Side-chain replacements in a nanobody against a Vulcanisaeta PadR-like regulator

The target, a PadR-like transcriptional regulator from Vulcanisaeta, has the sequence: MSQKALNRLMIKLTKENLWIYIVKLLMERPMYGYEIAKEIRERFNIDITNVGVYVVLYKMERDGLLETFISNGSKMYRLRPDTIELWLRARDFISSILKQVFNCGVDCGPGKT

The starting nanobody has the sequence: QVQLVESGGGSVQAGGSLRLSCAASGSTLSLFSMAWFRQAPGKGREGVAVINSSTAYADAVKGRFTISQDNAKNTLYLQMNSLKPEDTAMYYCAAVIGRGDALLNLEEPWYNYWGQGTQVTVSS

Predicted complex (target, then binder):
């Protein structure tokens, strides 16, 4: 009960904004959809179904954030250049919230005031 | 959008040297993996060299070719020494967003930005 506000925040920052994490992964390399889904769960510990990840990938492609191509007979995903600028603006927005609300700069770790 | 333009191709005798350049416009190179590919007559296009945080080379050119980039000039280079007749090909500059180690494998389908190519001909 007392955890409801925190749980909503955690969902908003993970499942409901999965694109931030997908961009991070694709900065490493292009990936197949199944690789993205696996990395989302394993690297970021986000509890989401394969279908949930593919819905986000579809929306990101529709919105022009990524593109697809065929490699070894299967569809891969890669970033478009403009997506990096948007992703960095999202980072700056989050950083500003940390500064304004929690009185920490970019270095806001566990045990910090 | 990102545009890539190669220059520096030409004809040389075996054992000679050439330096290829690739000028980029429309974006900076700092977020890309940059590569040279080549295509000999009647053959598929193959990876030659790639640079991001590290470099990698095809076995056939190791020790003879050096890839480099100048971010201030937004330009990619390929220094080609000890040229052999089998190096004769159209050389292409290519790019893709990302800088991870997997991009050092020169996977041609992963690259979505390409120059027009510059011809290198090495006579015996």

Residues are numbered sequentially along each chain, not by an antibody scheme. The site on the target comprises a helix end and loop (Leu26 to Pro30), strand residues including Glu67, Phe69, Met76, Arg78 and Leu79, and a helix carrying Pro81 and Ile84. All structures and binding effects described here are computed from modelled interfaces, and none is measured.

The nanobody engages mainly through CDR3. Its Arg99 and Gly100 form backbone hydrogen bonds with target Met27 and Glu28, while its Trp110 lies against Arg29, Pro30, Phe69 and Met76. Each candidate derives from the best design so far, called the parent sequence.

The first candidate, A102G/Y113F, comes out far behind in the prediction. Binder Phe113 rests on target Pro81 as tyrosine did, but Gly102 gives up alanine's contact with target Arg29. The binder's Leu31, Arg99 and Trp110 also lose their respective contacts with Ile84, Met27 and Arg29. Glycine may loosen the loop, although neither replacement is tested alone.

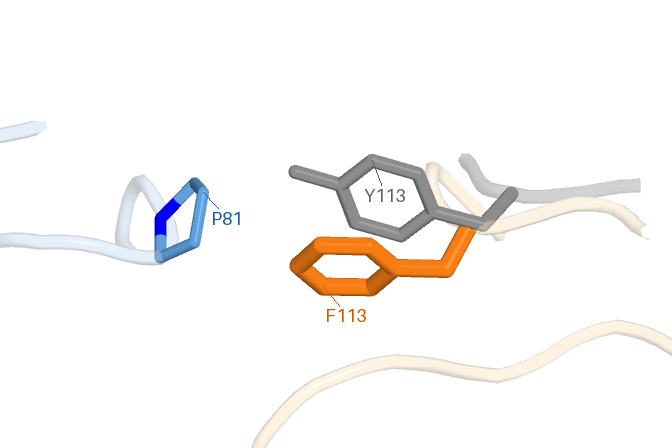
Y113F beside target Pro81, with the old side chain in gray, the new one in orange and the target in blue. Throughout, dashed lines are the polar contacts of just the one model drawn; the text follows the consensus of the predictions, so the two can differ.

I97T/G98A is predicted to bind more tightly and becomes the parent sequence. Binder Thr97 still meets target Leu79 and Ile84 but leaves Pro81, which Phe32 of CDR1 now contacts. Where Gly98 only grazed target Met27, Ala98 lies against Arg29. The added methyl group may fill a small space and steady the loop, but the gain belongs to the pair.

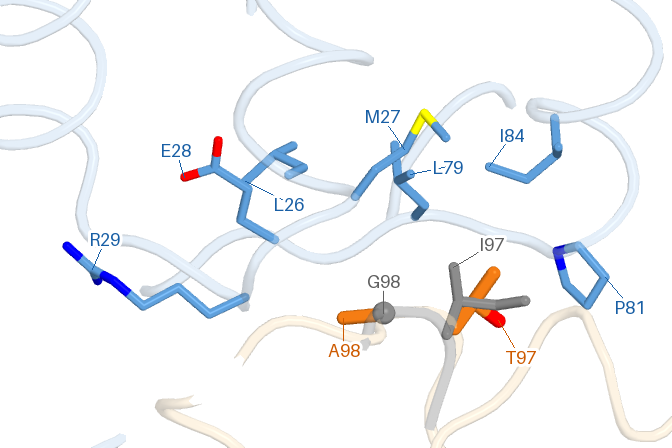
I97T/G98A with target Met27, Arg29, Leu79, Pro81 and Ile84.

With G100R/Y111F, predicted binding is much weaker. In the parent, Gly100 bonds to the backbone of target Glu28, and Tyr111 merely brushes target Arg78. The candidate cannot be placed reliably, so crowding by the long arginine remains a conjecture.

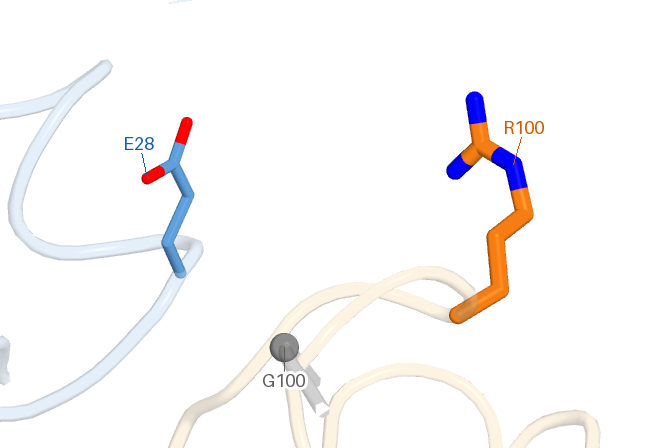
G100R near target Glu28, superimposed on the parent's pose.

G100S/L103A falls behind the parent in the prediction. Binder Ser100 keeps the backbone bond with target Glu28 and adds hydrogen bonding and packing there, while binder Pro109 gains contact with Phe69. Ala103 scarcely reaches target Arg29, on which leucine rested. These mixed changes do not explain the result, though serine may disfavor a backbone shape that glycine adopts easily.

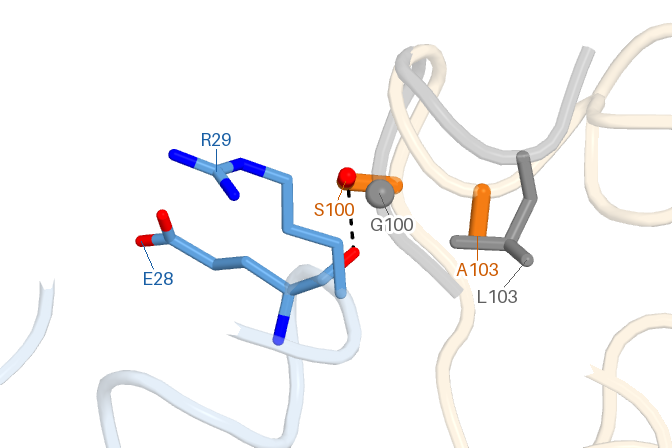
G100S/L103A with target Glu28 and Arg29.

The pair R99P/L103F is predicted to be harmful. Binder Pro99 leans on target Met27 and Ile84 but loses the backbone bond to Met27, and Phe103 extends across target Arg29 and Pro30. Binder Gly100 switches its bond from Glu28 to Met27, while Ala102 and Trp110 leave Arg29. Proline has a constrained backbone and no amide hydrogen, so it may shift the loop at a cost that the added packing cannot repay.

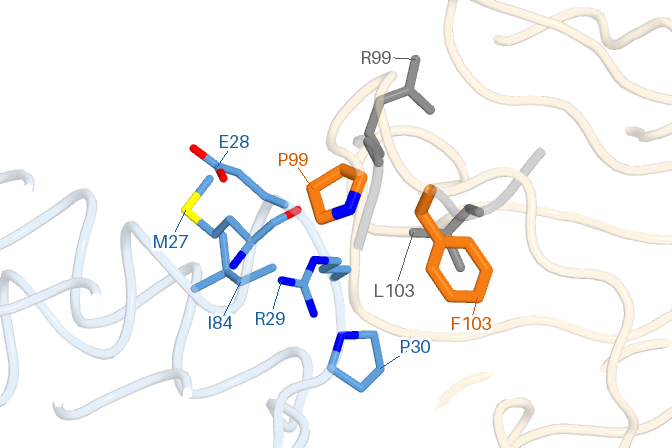
R99P/L103F with target Met27, Glu28, Arg29, Pro30 and Ile84.

T97D/W110M comes out far behind in the prediction, and its modelled position is uncertain. Aspartate brings a charge to where binder Thr97 met the hydrophobic target residues Leu79 and Ile84. Methionine lacks the broad ring with which Trp110 spanned target Arg29, Pro30, Phe69 and Met76. Either change could account for the loss.

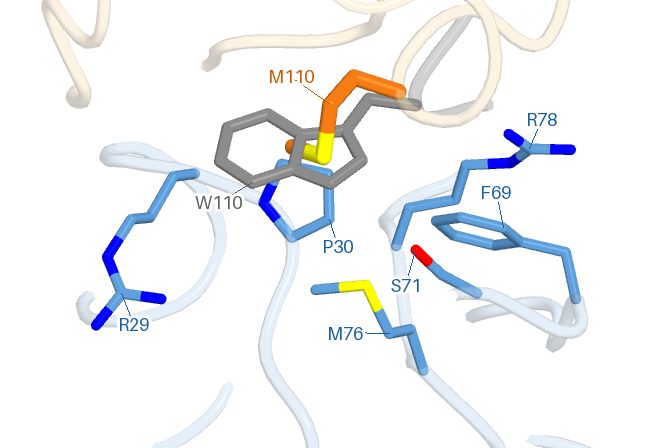
W110M overlaid on the parent's pose, among target Arg29, Pro30, Phe69, Met76 and Arg78.

The candidate T97I/G100Y is predicted to bind much more weakly, and no dependable arrangement emerges. Isoleucine at binder position 97 already fitted against target Leu79, Pro81 and Ile84 in the starting design. Suspicion therefore falls more on the bulky tyrosine replacing glycine beside target Glu28.

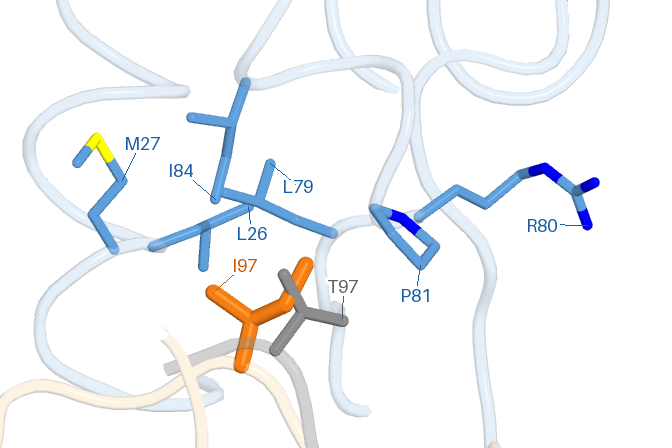
T97I with target Leu79, Arg80, Pro81 and Ile84.

For G100Y/Y113L, the prediction is strongly unfavorable. The replacements affect the binder's backbone link to target Glu28 and its aromatic contact with target Pro81. The new contacts cannot be read with confidence, but the outcome is consistent with poor tolerance of bulk at position 100.

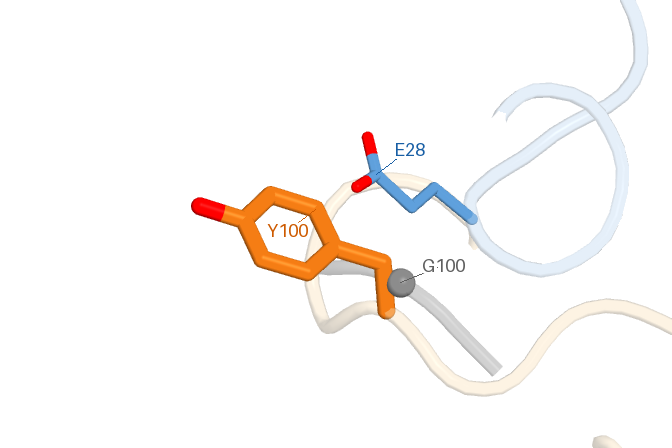
G100Y beside target Glu28.

R99K/Y113L is predicted to be very harmful. Binder Lys99 preserves the backbone bond with target Met27, and Leu113 still touches Pro81. Elsewhere the binder gains contacts with Pro30, Leu79 and Pro81, but its Ala102 and Trp110 both lose Arg29. That loss may matter, as may the removal of a flat ring from the target's proline, though the contacts alone hardly explain so large a decline.

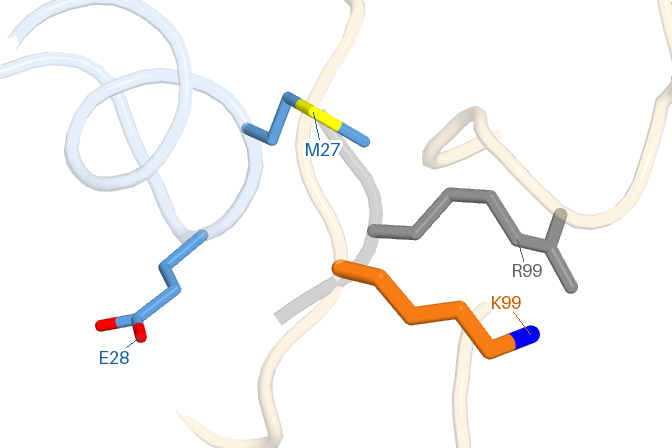
R99K with target Met27 and Glu28.

A102G/N112Y trails the parent by a wide margin in the prediction and yields no trustworthy complex. In the parent, Ala102 touches target Arg29, while Asn112 hydrogen-bonds to target Glu67 and lies along Arg78. Tyrosine may be too large for this polar position, and glycine again removes the methyl group at 102.

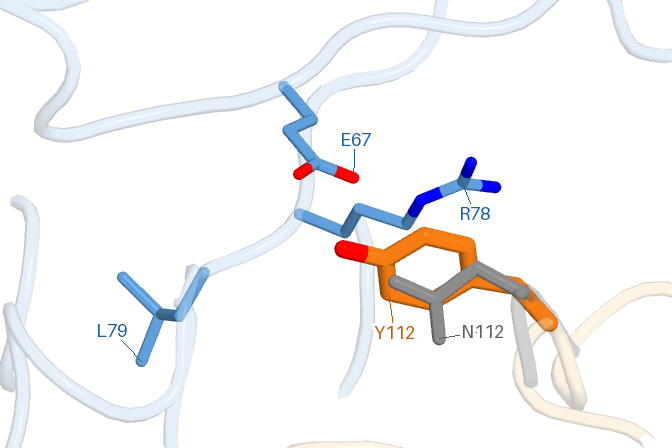
N112Y with target Glu67, Arg78 and Leu79.

Predicted binding drops sharply with W110I/Y113E, for which the binding mode is unresolved. Isoleucine probably cannot cover the target surface from Pro30 to Phe69 as tryptophan did, and charged glutamate seems a poor substitute for a ring on target Pro81.

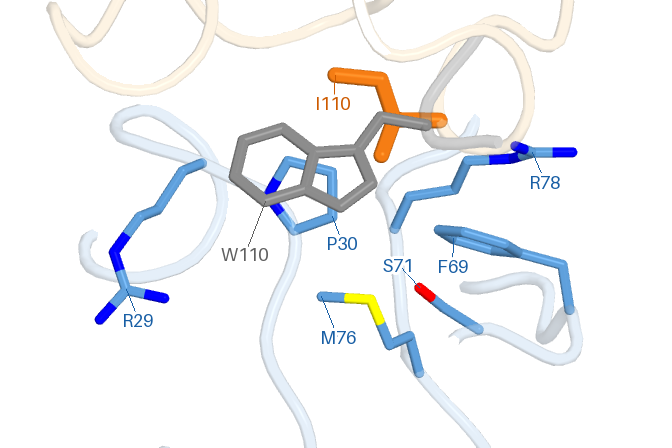
W110I among target Arg29, Pro30, Phe69, Met76 and Arg78.

R99Y/G100K is predicted to bind far more weakly. Both parent residues hold target Met27 and Glu28 through the backbone, and the candidate has no reliable geometry to compare. Lysine might be expected to attract Glu28, but neither it nor arginine at binder position 100 shows a benefit in the pairs tried.

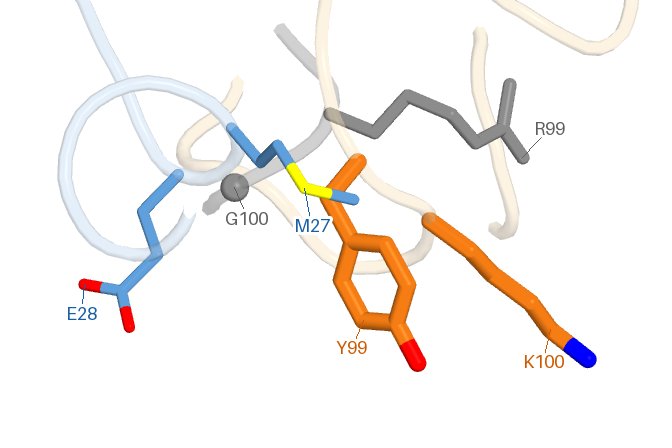
R99Y/G100K placed on the parent's pose, with target Met27 and Glu28.

P109V/Y113F comes out ahead in the prediction, and both replacements are carried forward. Binder Val109 retains the backbone hydrogen bond to target Arg78 and adds hydrophobic contact with Phe69, a plausible source of the gain. Phe113 stays on target Pro81, suggesting that the tyrosine hydroxyl is dispensable. This also points to A102G as the likelier liability in the first candidate, although the parent sequences differ.

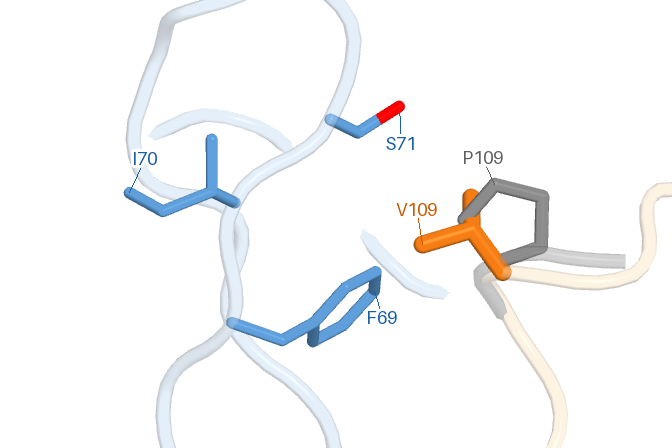
P109V with target Phe69, Ile70 and Ser71.

V96L/L103V is predicted to be helpful and becomes the parent sequence. The longer Leu96 settles on target Pro30, which valine hardly reached, while Val103 withdraws from target Arg29 and only skims Glu28. Binder Thr97 gains contact with Pro81 and a hydrogen bond to the Leu79 backbone, and the backbone of binder Tyr111 now bonds to Arg78. The two changes may together seat the loop more closely.

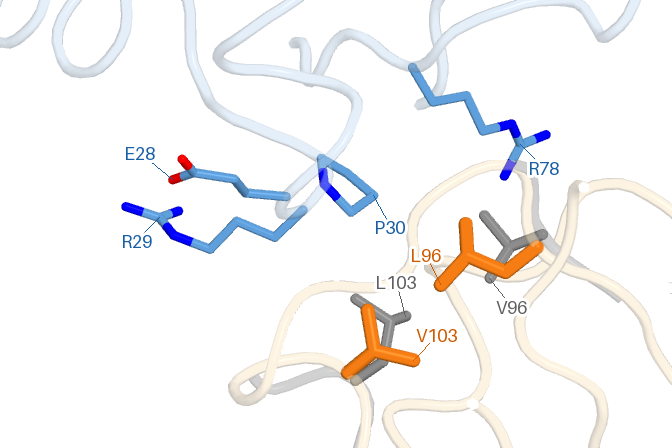
V96L/L103V with target Glu28, Arg29, Pro30 and Arg78.

Against this parent, A98V/Y111V falls far behind in the prediction and cannot be positioned with confidence. Binder Ala98 had fitted against target Arg29, and Tyr111 had bonded to Arg78 through its backbone. Branched valine may crowd the first site or alter the loop's shape at the second.

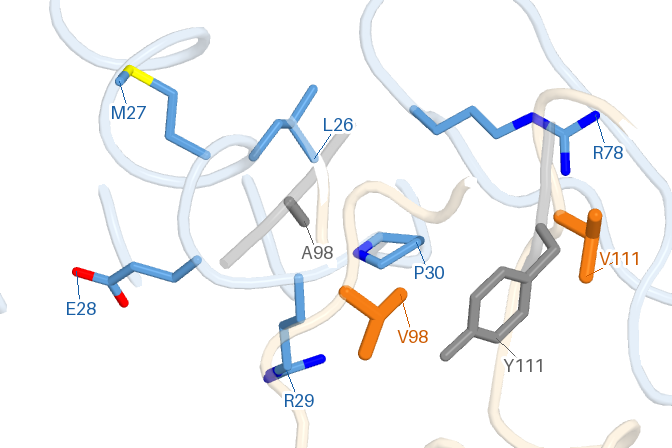
A98V/Y111V superimposed on the parent's pose, with target Met27, Arg29, Pro30 and Arg78.

V109I/N112D is predicted to be strongly harmful, and its placement is uncertain. Parent Asn112 hydrogen-bonds to target Glu67 and the Leu79 backbone, whereas aspartate lacks the donor amide and would probably repel Glu67. A poorer fit of isoleucine than valine against target Phe69 cannot be excluded.

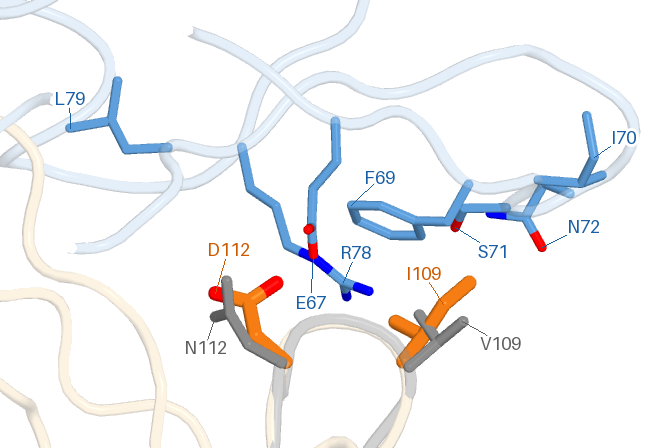
V109I/N112D overlaid on the parent's pose, with target Glu67, Phe69, Arg78 and Leu79.

The best design carries V96L/I97T/G98A/L103V/P109V/Y113F. It has a confidently modelled interface and is predicted to bind much more tightly than the starting nanobody. Its sequence is: QVQLVESGGGSVQAGGSLRLSCAASGSTLSLFSMAWFRQAPGKGREGVAVINSSTAYADAVKGRFTISQDNAKNTLYLQMNSLKPEDTAMYYCAALTARGDAVLNLEEVWYNFWGQGTQVTVSS

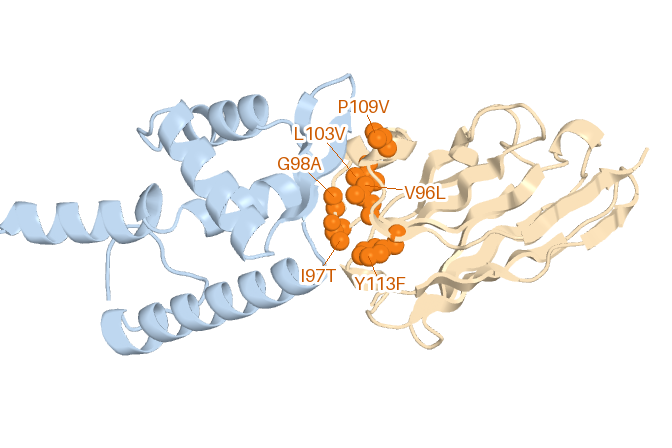
The final complex, with the target in pale blue, the binder in pale orange and side chains that differ from the start as orange spheres.

Because replacements come in pairs, preferences at single positions are inferences. Along target Met27 to Pro30, the predictions favor a compact binder loop, with backbone hydrogen bonds from Arg99 and Gly100, small alanines at 98 and 102 against Arg29, and a leucine at 96 long enough to reach Pro30. On the target strands, they favor valine at 109 against Phe69, a broad tryptophan at 110, backbone bonds from 109 to 111 to Arg78, and a neutral asparagine at 112 facing Glu67. Near target Leu79, Pro81 and Ile84, they favor threonine at 97, which both packs and hydrogen-bonds, and an aromatic ring at 113, joined on Pro81 by binder Phe32.

The predictions disfavor candidates that replace Gly100 or Trp110, or that put proline at 99, glycine at 102, valines at 98 and 111, tyrosine at 112, leucine at 113, or an acidic residue at 97, 112 or 113. Extra contacts alone do not ensure a predicted gain. The favored changes are modest adjustments of side-chain size and polarity that leave the loop's backbone hydrogen bonds in place.